An arginine on one of a row of β-strands, with hydrophobic side chains on the neighboring strands, marked the binding site on the target, a bacterial DNA primase. The binder was a helical miniprotein of 86 residues. All structures and binding outcomes here were predicted by computer, and none was measured.

Target sequence: MEPQVIHLDIAKMPLTDFMKALGQEHPVAADGDLRIYNSPYDSSAKGTMVINVRTNLWRDTKSGANGGIYDLAYEMTGCANKSELNRYIAGEMNALQKKQLKAEEKTEPPKPKRKMRL

Starting binder: HLYHPSEREKREMRRVADAVARLLRRARDDLRLLRRAYRIGMRYLRILANSAAEPLYYRFVLLAYAAWFKIQEAEARERRARGGGR

The starting binder met the target through its third helix. Binder Y58, V61 and L62 gathered around target I36, while binder Y65 and W68 lay against that arginine, target R59. Binder F69 rested on target L34 and N52, and binder Y57 and E73 made polar contacts at either end. Every mutation below was in the binder and was made on the reference, meaning the best design up to that point.

The first design carried L62->G, at a leucine that nestled against target A30, D31, L34 and I36. Predicted affinity fell sharply, and no reliable bound pose emerged. Glycine has no side chain and is a poor helix former, so it probably both emptied this patch and loosened the helix.

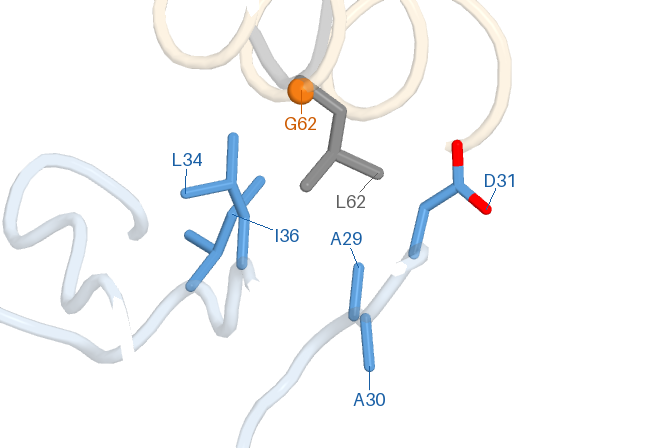
L62->G laid onto the reference pose, with the old side chain in gray, the new residue in orange, and target A29, A30, D31, L34 and I36 in blue. Dashes in these pictures mark polar contacts in a single prediction; only those that persist from model to model count as bonds in the text.

L45->V/R77->E changed one residue in helix 2 and one in helix 3, neither in lasting contact with the target. The design outperformed the start in silico and became the reference. The new residues also made no persistent contact, so the interface did not explain the gain, and neither mutation could be credited alone.

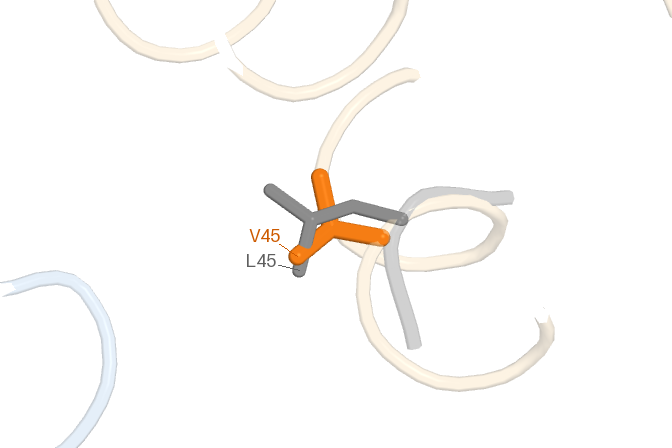
L45->V, with no target residue near enough to draw.

E54->R reversed the charge of a helix 3 glutamate that had no regular partner on the target. It was predicted to strengthen binding greatly and was carried forward. The arginine formed a hydrogen bond to the backbone of target K46. That bond may have helped, as may the removal of a negative charge from the edge of the interface.

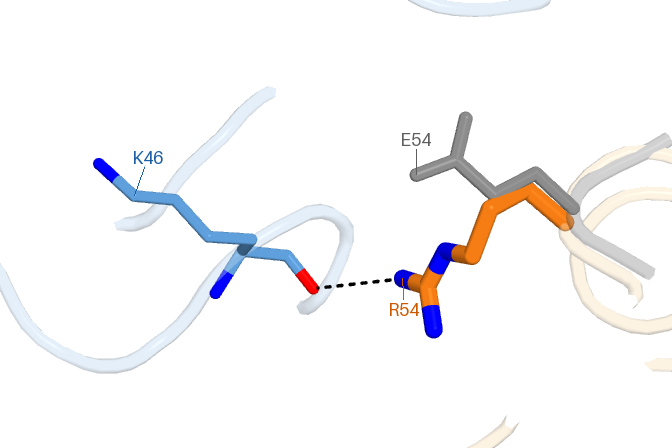
E54->R beside target K46.

R36->E/Y38->F altered two residues of helix 2. In the reference, binder R36 made no consistent target contact, whereas Y38 hydrogen-bonded to target R59. The pair was expected to reduce affinity severely, and the binder could not be placed with confidence. Loss of the tyrosine hydroxyl was a plausible cause, though this design could not separate it from the charge reversal.

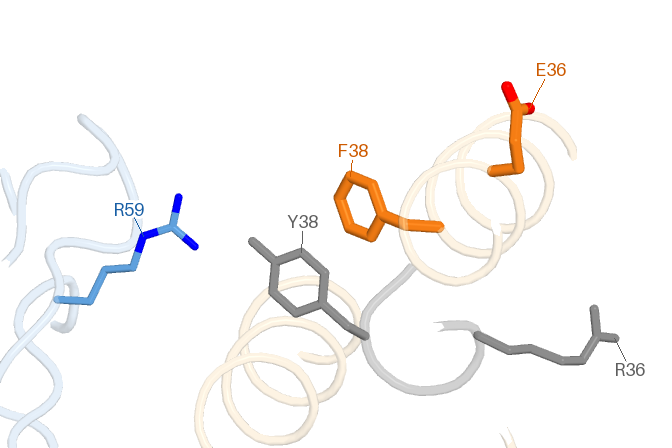
R36->E/Y38->F overlaid on the reference pose, with target R59.

The next design made Y38->F alone, at the same partner of target R59. It too underperformed by a wide margin in silico and lacked a dependable pose. Phenylalanine keeps the ring and omits only the hydroxyl, which suggested that the hydrogen bond to R59 was an important tie between helix 2 and the target.

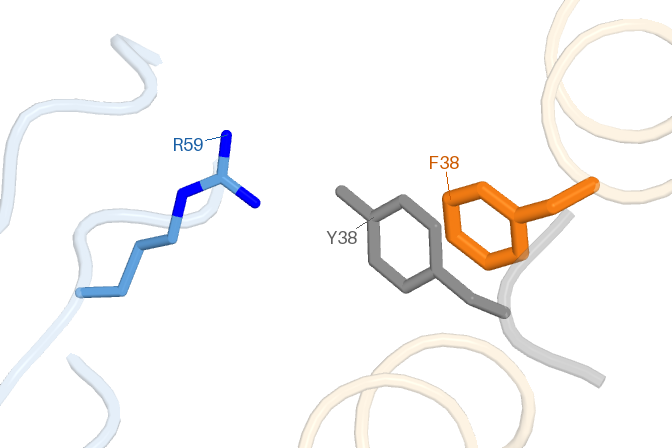
Y38->F overlaid on the reference pose, with target R59.

V61->Y/Y65->V exchanged a small and a large side chain one helical turn apart. Binder V61 had touched target I36, and Y65 had covered target V50, R59 and T61. The exchange was predicted to impair binding strongly. The new Y61 reached target I36, T48, V50 and T61 and hydrogen-bonded to the T48 backbone, while V65 touched target L34 and V50 but not R59. Binder L62, W68 and F69 lost their contacts with target A30, N66 and L57, respectively. The helix had probably shifted, so that new contacts in one place cost packing along its length.

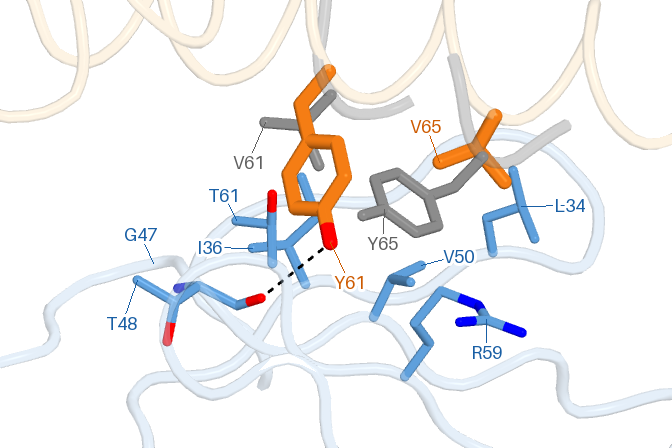
V61->Y/Y65->V among target L34, I36, G47, T48, V50, R59 and T61.

Y58->L put an aliphatic side chain where a ring had lain across target V28, A29 and I36. Predicted affinity dropped steeply. Leucine retained A29 and I36 but missed V28, and binder L62 came away from target L34. This patch seemed to need the reach and broad face of the ring as well as hydrophobicity.

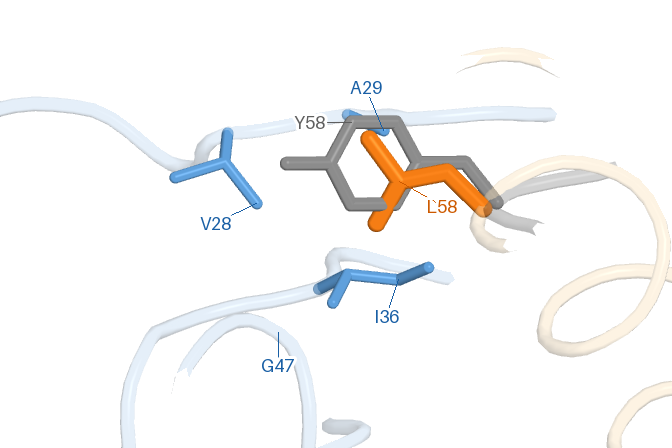
Y58->L with target V28, A29, I36 and G47.

E73->N replaced the glutamate that formed a salt bridge with target R54, a different residue from the binder's own R54. The mutation was predicted to weaken binding substantially. The shorter, neutral asparagine held no stable contact, and binder F69 lost touch with target W58. The charge pair probably helped seat this end of the helix.

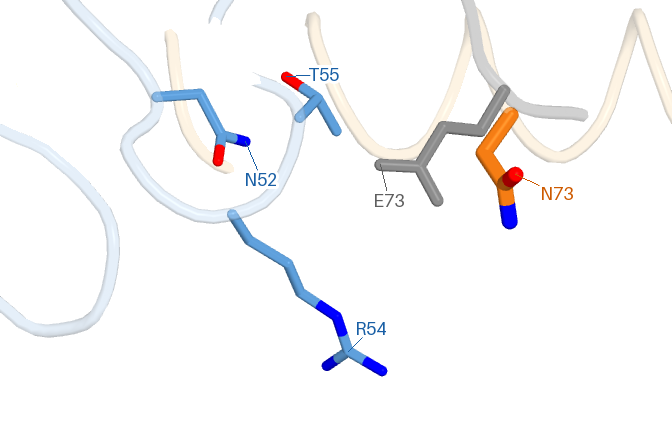
E73->N near target N52, R54 and T55.

V61->H changed the valine resting on target I36, this time leaving binder Y65 in place. The design underperformed heavily in silico, and its bound arrangement was uncertain. A larger, polar ring probably fitted poorly where the helix ran close to the strands, in keeping with the earlier design that put tyrosine here.

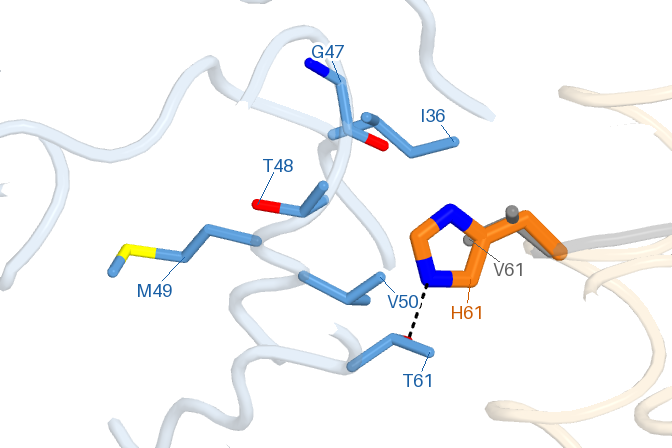
V61->H with target I36, G47, T48, M49, V50 and T61.

In Y57->L/L62->E, the original tyrosine had lain against target G47 and hydrogen-bonded to its backbone, and the original leucine had contacted target A30, D31, L34 and I36. Predicted affinity fell far below that of the reference, with no convincing pose. Leucine's side chain could not supply the hydrogen bond, and glutamate would have brought a charge next to hydrophobic residues and the acidic D31. Either or both could have been responsible.

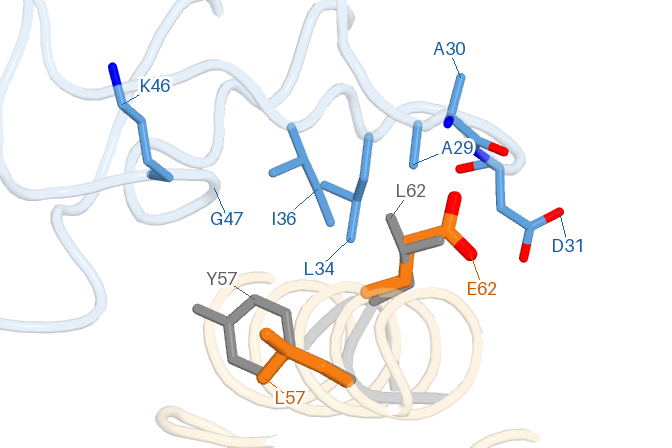
Y57->L/L62->E laid onto the reference pose, with target A29, A30, D31, L34, I36, K46 and G47.

Y57->F removed just the hydroxyl from the tyrosine bonded to target G47. This was expected to reduce affinity greatly. The ring still sat against G47, but the hydrogen bond was gone. As at binder position 38, the hydroxyl appeared to contribute something that ring packing could not replace.

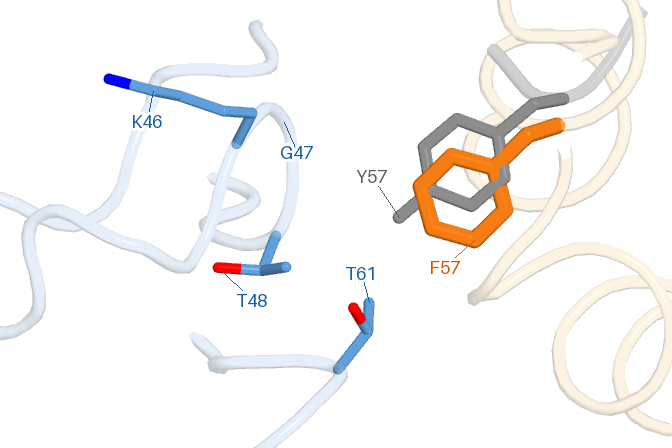
Y57->F with target K46, G47, T48 and T61.

R54->P replaced the binder arginine that reached the backbone of target K46. The design underperformed in silico, though less severely than the preceding one. Proline made no sustained target contact and cannot donate a hydrogen bond. The loss was smaller than the earlier gain from replacing glutamate, hinting that part of that gain had come from removing the acid.

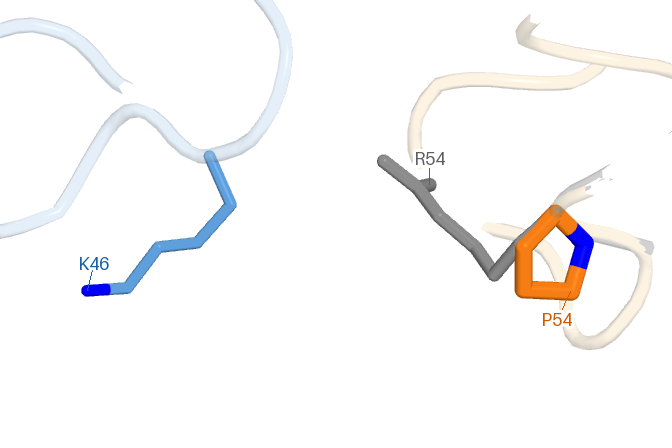
R54->P beside target K46.

L62->Y placed an aromatic ring where leucine had sat among target A30, D31, L34 and I36. It was predicted to weaken binding greatly, and the pose became unreliable. Tyrosine was probably too bulky for the space. Together with the glycine and glutamate designs, this pointed to a patch suited to a medium-sized, nonpolar side chain.

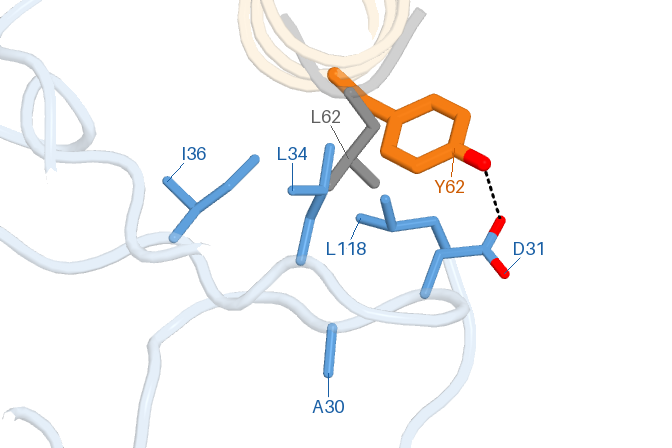
L62->Y with target A30, D31, L34, I36 and L118.

P55->A changed a proline early in helix 3, which had no persistent contact with the target. It was predicted to impair binding severely, and no trustworthy pose was found. Contacts offered no explanation, although the rigid proline may have shaped the beginning of the helix and so positioned binder Y57 and Y58.

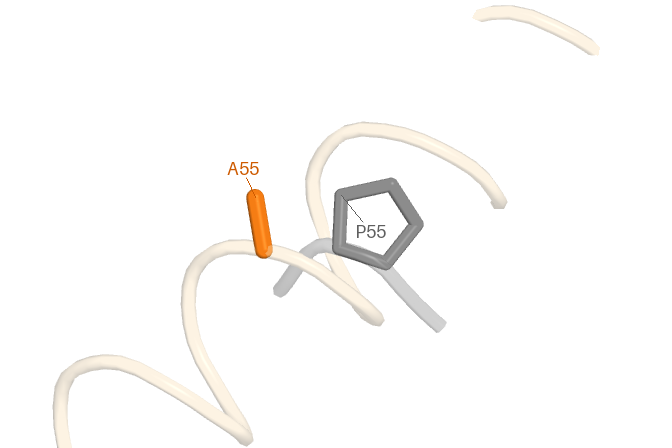
P55->A, with no target residue close enough to show.

M42->W enlarged a helix 2 methionine that only grazed target T61. Predicted affinity fell steeply, and the binder had no well-defined position on the target. A light contact need not mean spare room, and the large, rigid indole may have wedged the two proteins apart where a flexible methionine could adapt.

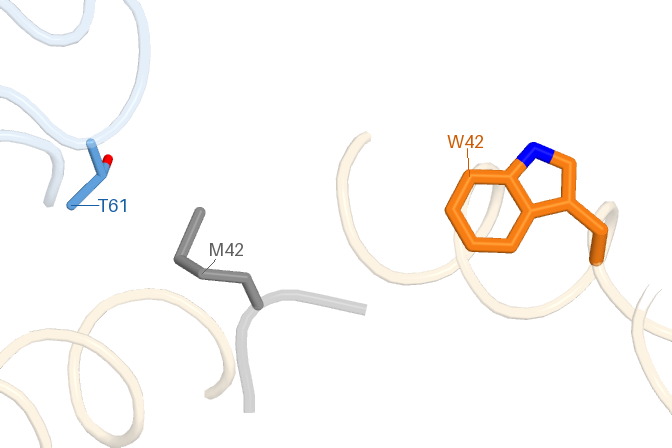
M42->W laid onto the reference pose, with target T61.

E73->I put a branched hydrophobic residue in place of the glutamate paired with target R54. The mutation was expected to reduce affinity, though by less than asparagine had. Isoleucine merely brushed the arginine. That slight contact may have offered some compensation, but both replacements suggested that the salt bridge was worth keeping.

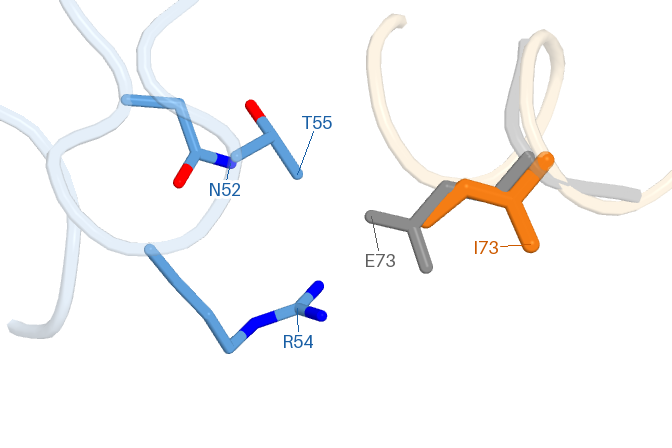
E73->I near target N52, R54 and T55.

Y58->S/V61->S introduced small, polar residues at two positions that shared target I36, with the tyrosine also covering target V28 and A29. The design underperformed by a large margin in silico, and its placement was doubtful. Two serines probably left much of this hydrophobic surface uncovered, although their separate effects could not be told apart.

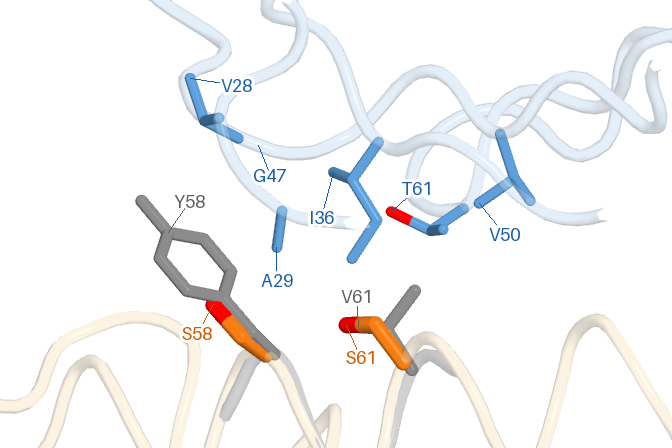
Y58->S/V61->S overlaid on the reference pose, with target V28, A29, I36, G47, V50 and T61.

Y65->M substituted an unbranched chain for the ring lying on target V50, R59 and T61. It was predicted to improve binding, and the design became the reference. Methionine kept the same partners, while binder M42 settled against target T61 and binder R54 lost its hydrogen bond to the backbone of target K46. The flexible side chain may have allowed a closer fit while still reaching target R59, which valine at this position had not done.

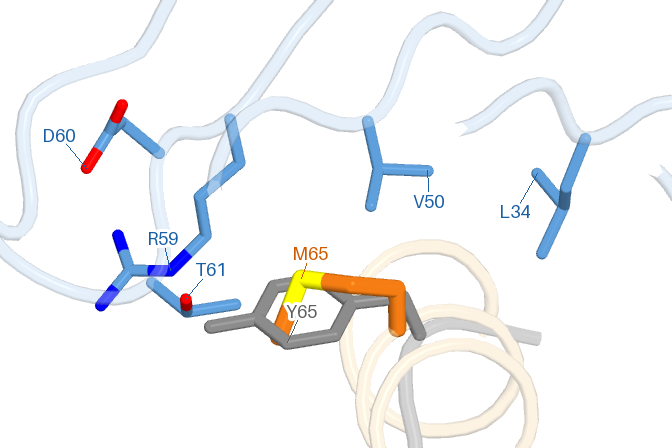
Y65->M with target L34, V50, R59, D60 and T61.

R36->E/E77->R reversed two charges at positions without lasting target contacts, returning position 77 to its starting residue. Predicted affinity was essentially unchanged, and the reference was kept. Neither new side chain engaged the target, although binder R54 regained its hydrogen bond to the backbone of target K46. Unless the two mutations offset each other, charge at these positions mattered little, which fitted with Y38->F being sufficient for the loss seen when it was paired with R36->E.

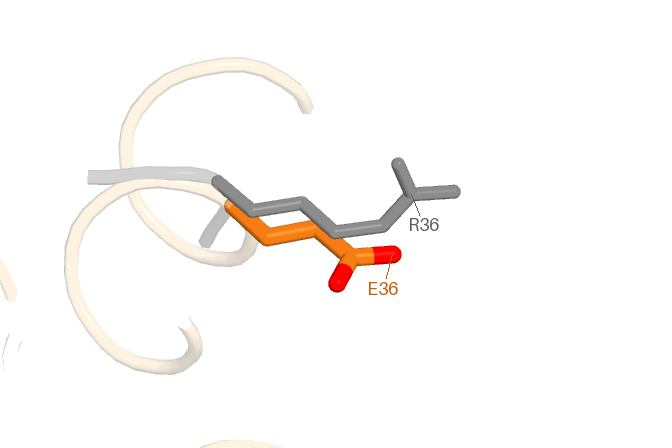
R36->E, with no target residue near enough to draw.

The best design overall carried L45->V/E54->R/Y65->M/R77->E. It far outperformed the start in silico, and its interface was predicted with confidence.

Final binder: HLYHPSEREKREMRRVADAVARLLRRARDDLRLLRRAYRIGMRYVRILANSAARPLYYRFVLLAMAAWFKIQEAEAEERRARGGGR

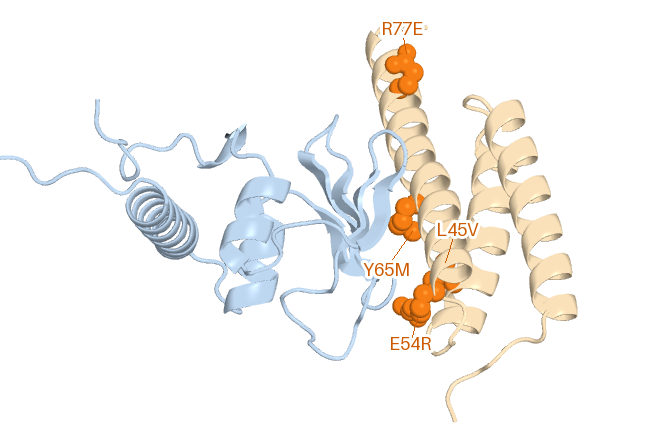
The whole final complex, with the target in pale blue, the binder in pale orange, and the side chains that differ from the start as orange spheres.

The predictions favored a closely fitted hydrophobic face on helix 3, laid across the target's strands. Around target I36, that meant a broad ring at binder position 58, a small nonpolar residue at 61 and leucine at 62. Methionine was preferred to tyrosine at 65, over target V50, R59 and T61. Binder W68 and F69 extended this face but were never varied.

The favored polar anchors were the hydroxyls of binder Y38 and Y57, bonded to target R59 and the target G47 backbone, and an acid at 73 facing target R54. Near the start of helix 3, the predictions preferred proline at 55 and arginine at 54, even though the best design lacked that arginine's hydrogen bond. They disfavored removing the anchors, placing an acid at 54, shrinking 58 or 62, and forcing bulky rings into 42, 61 or 62.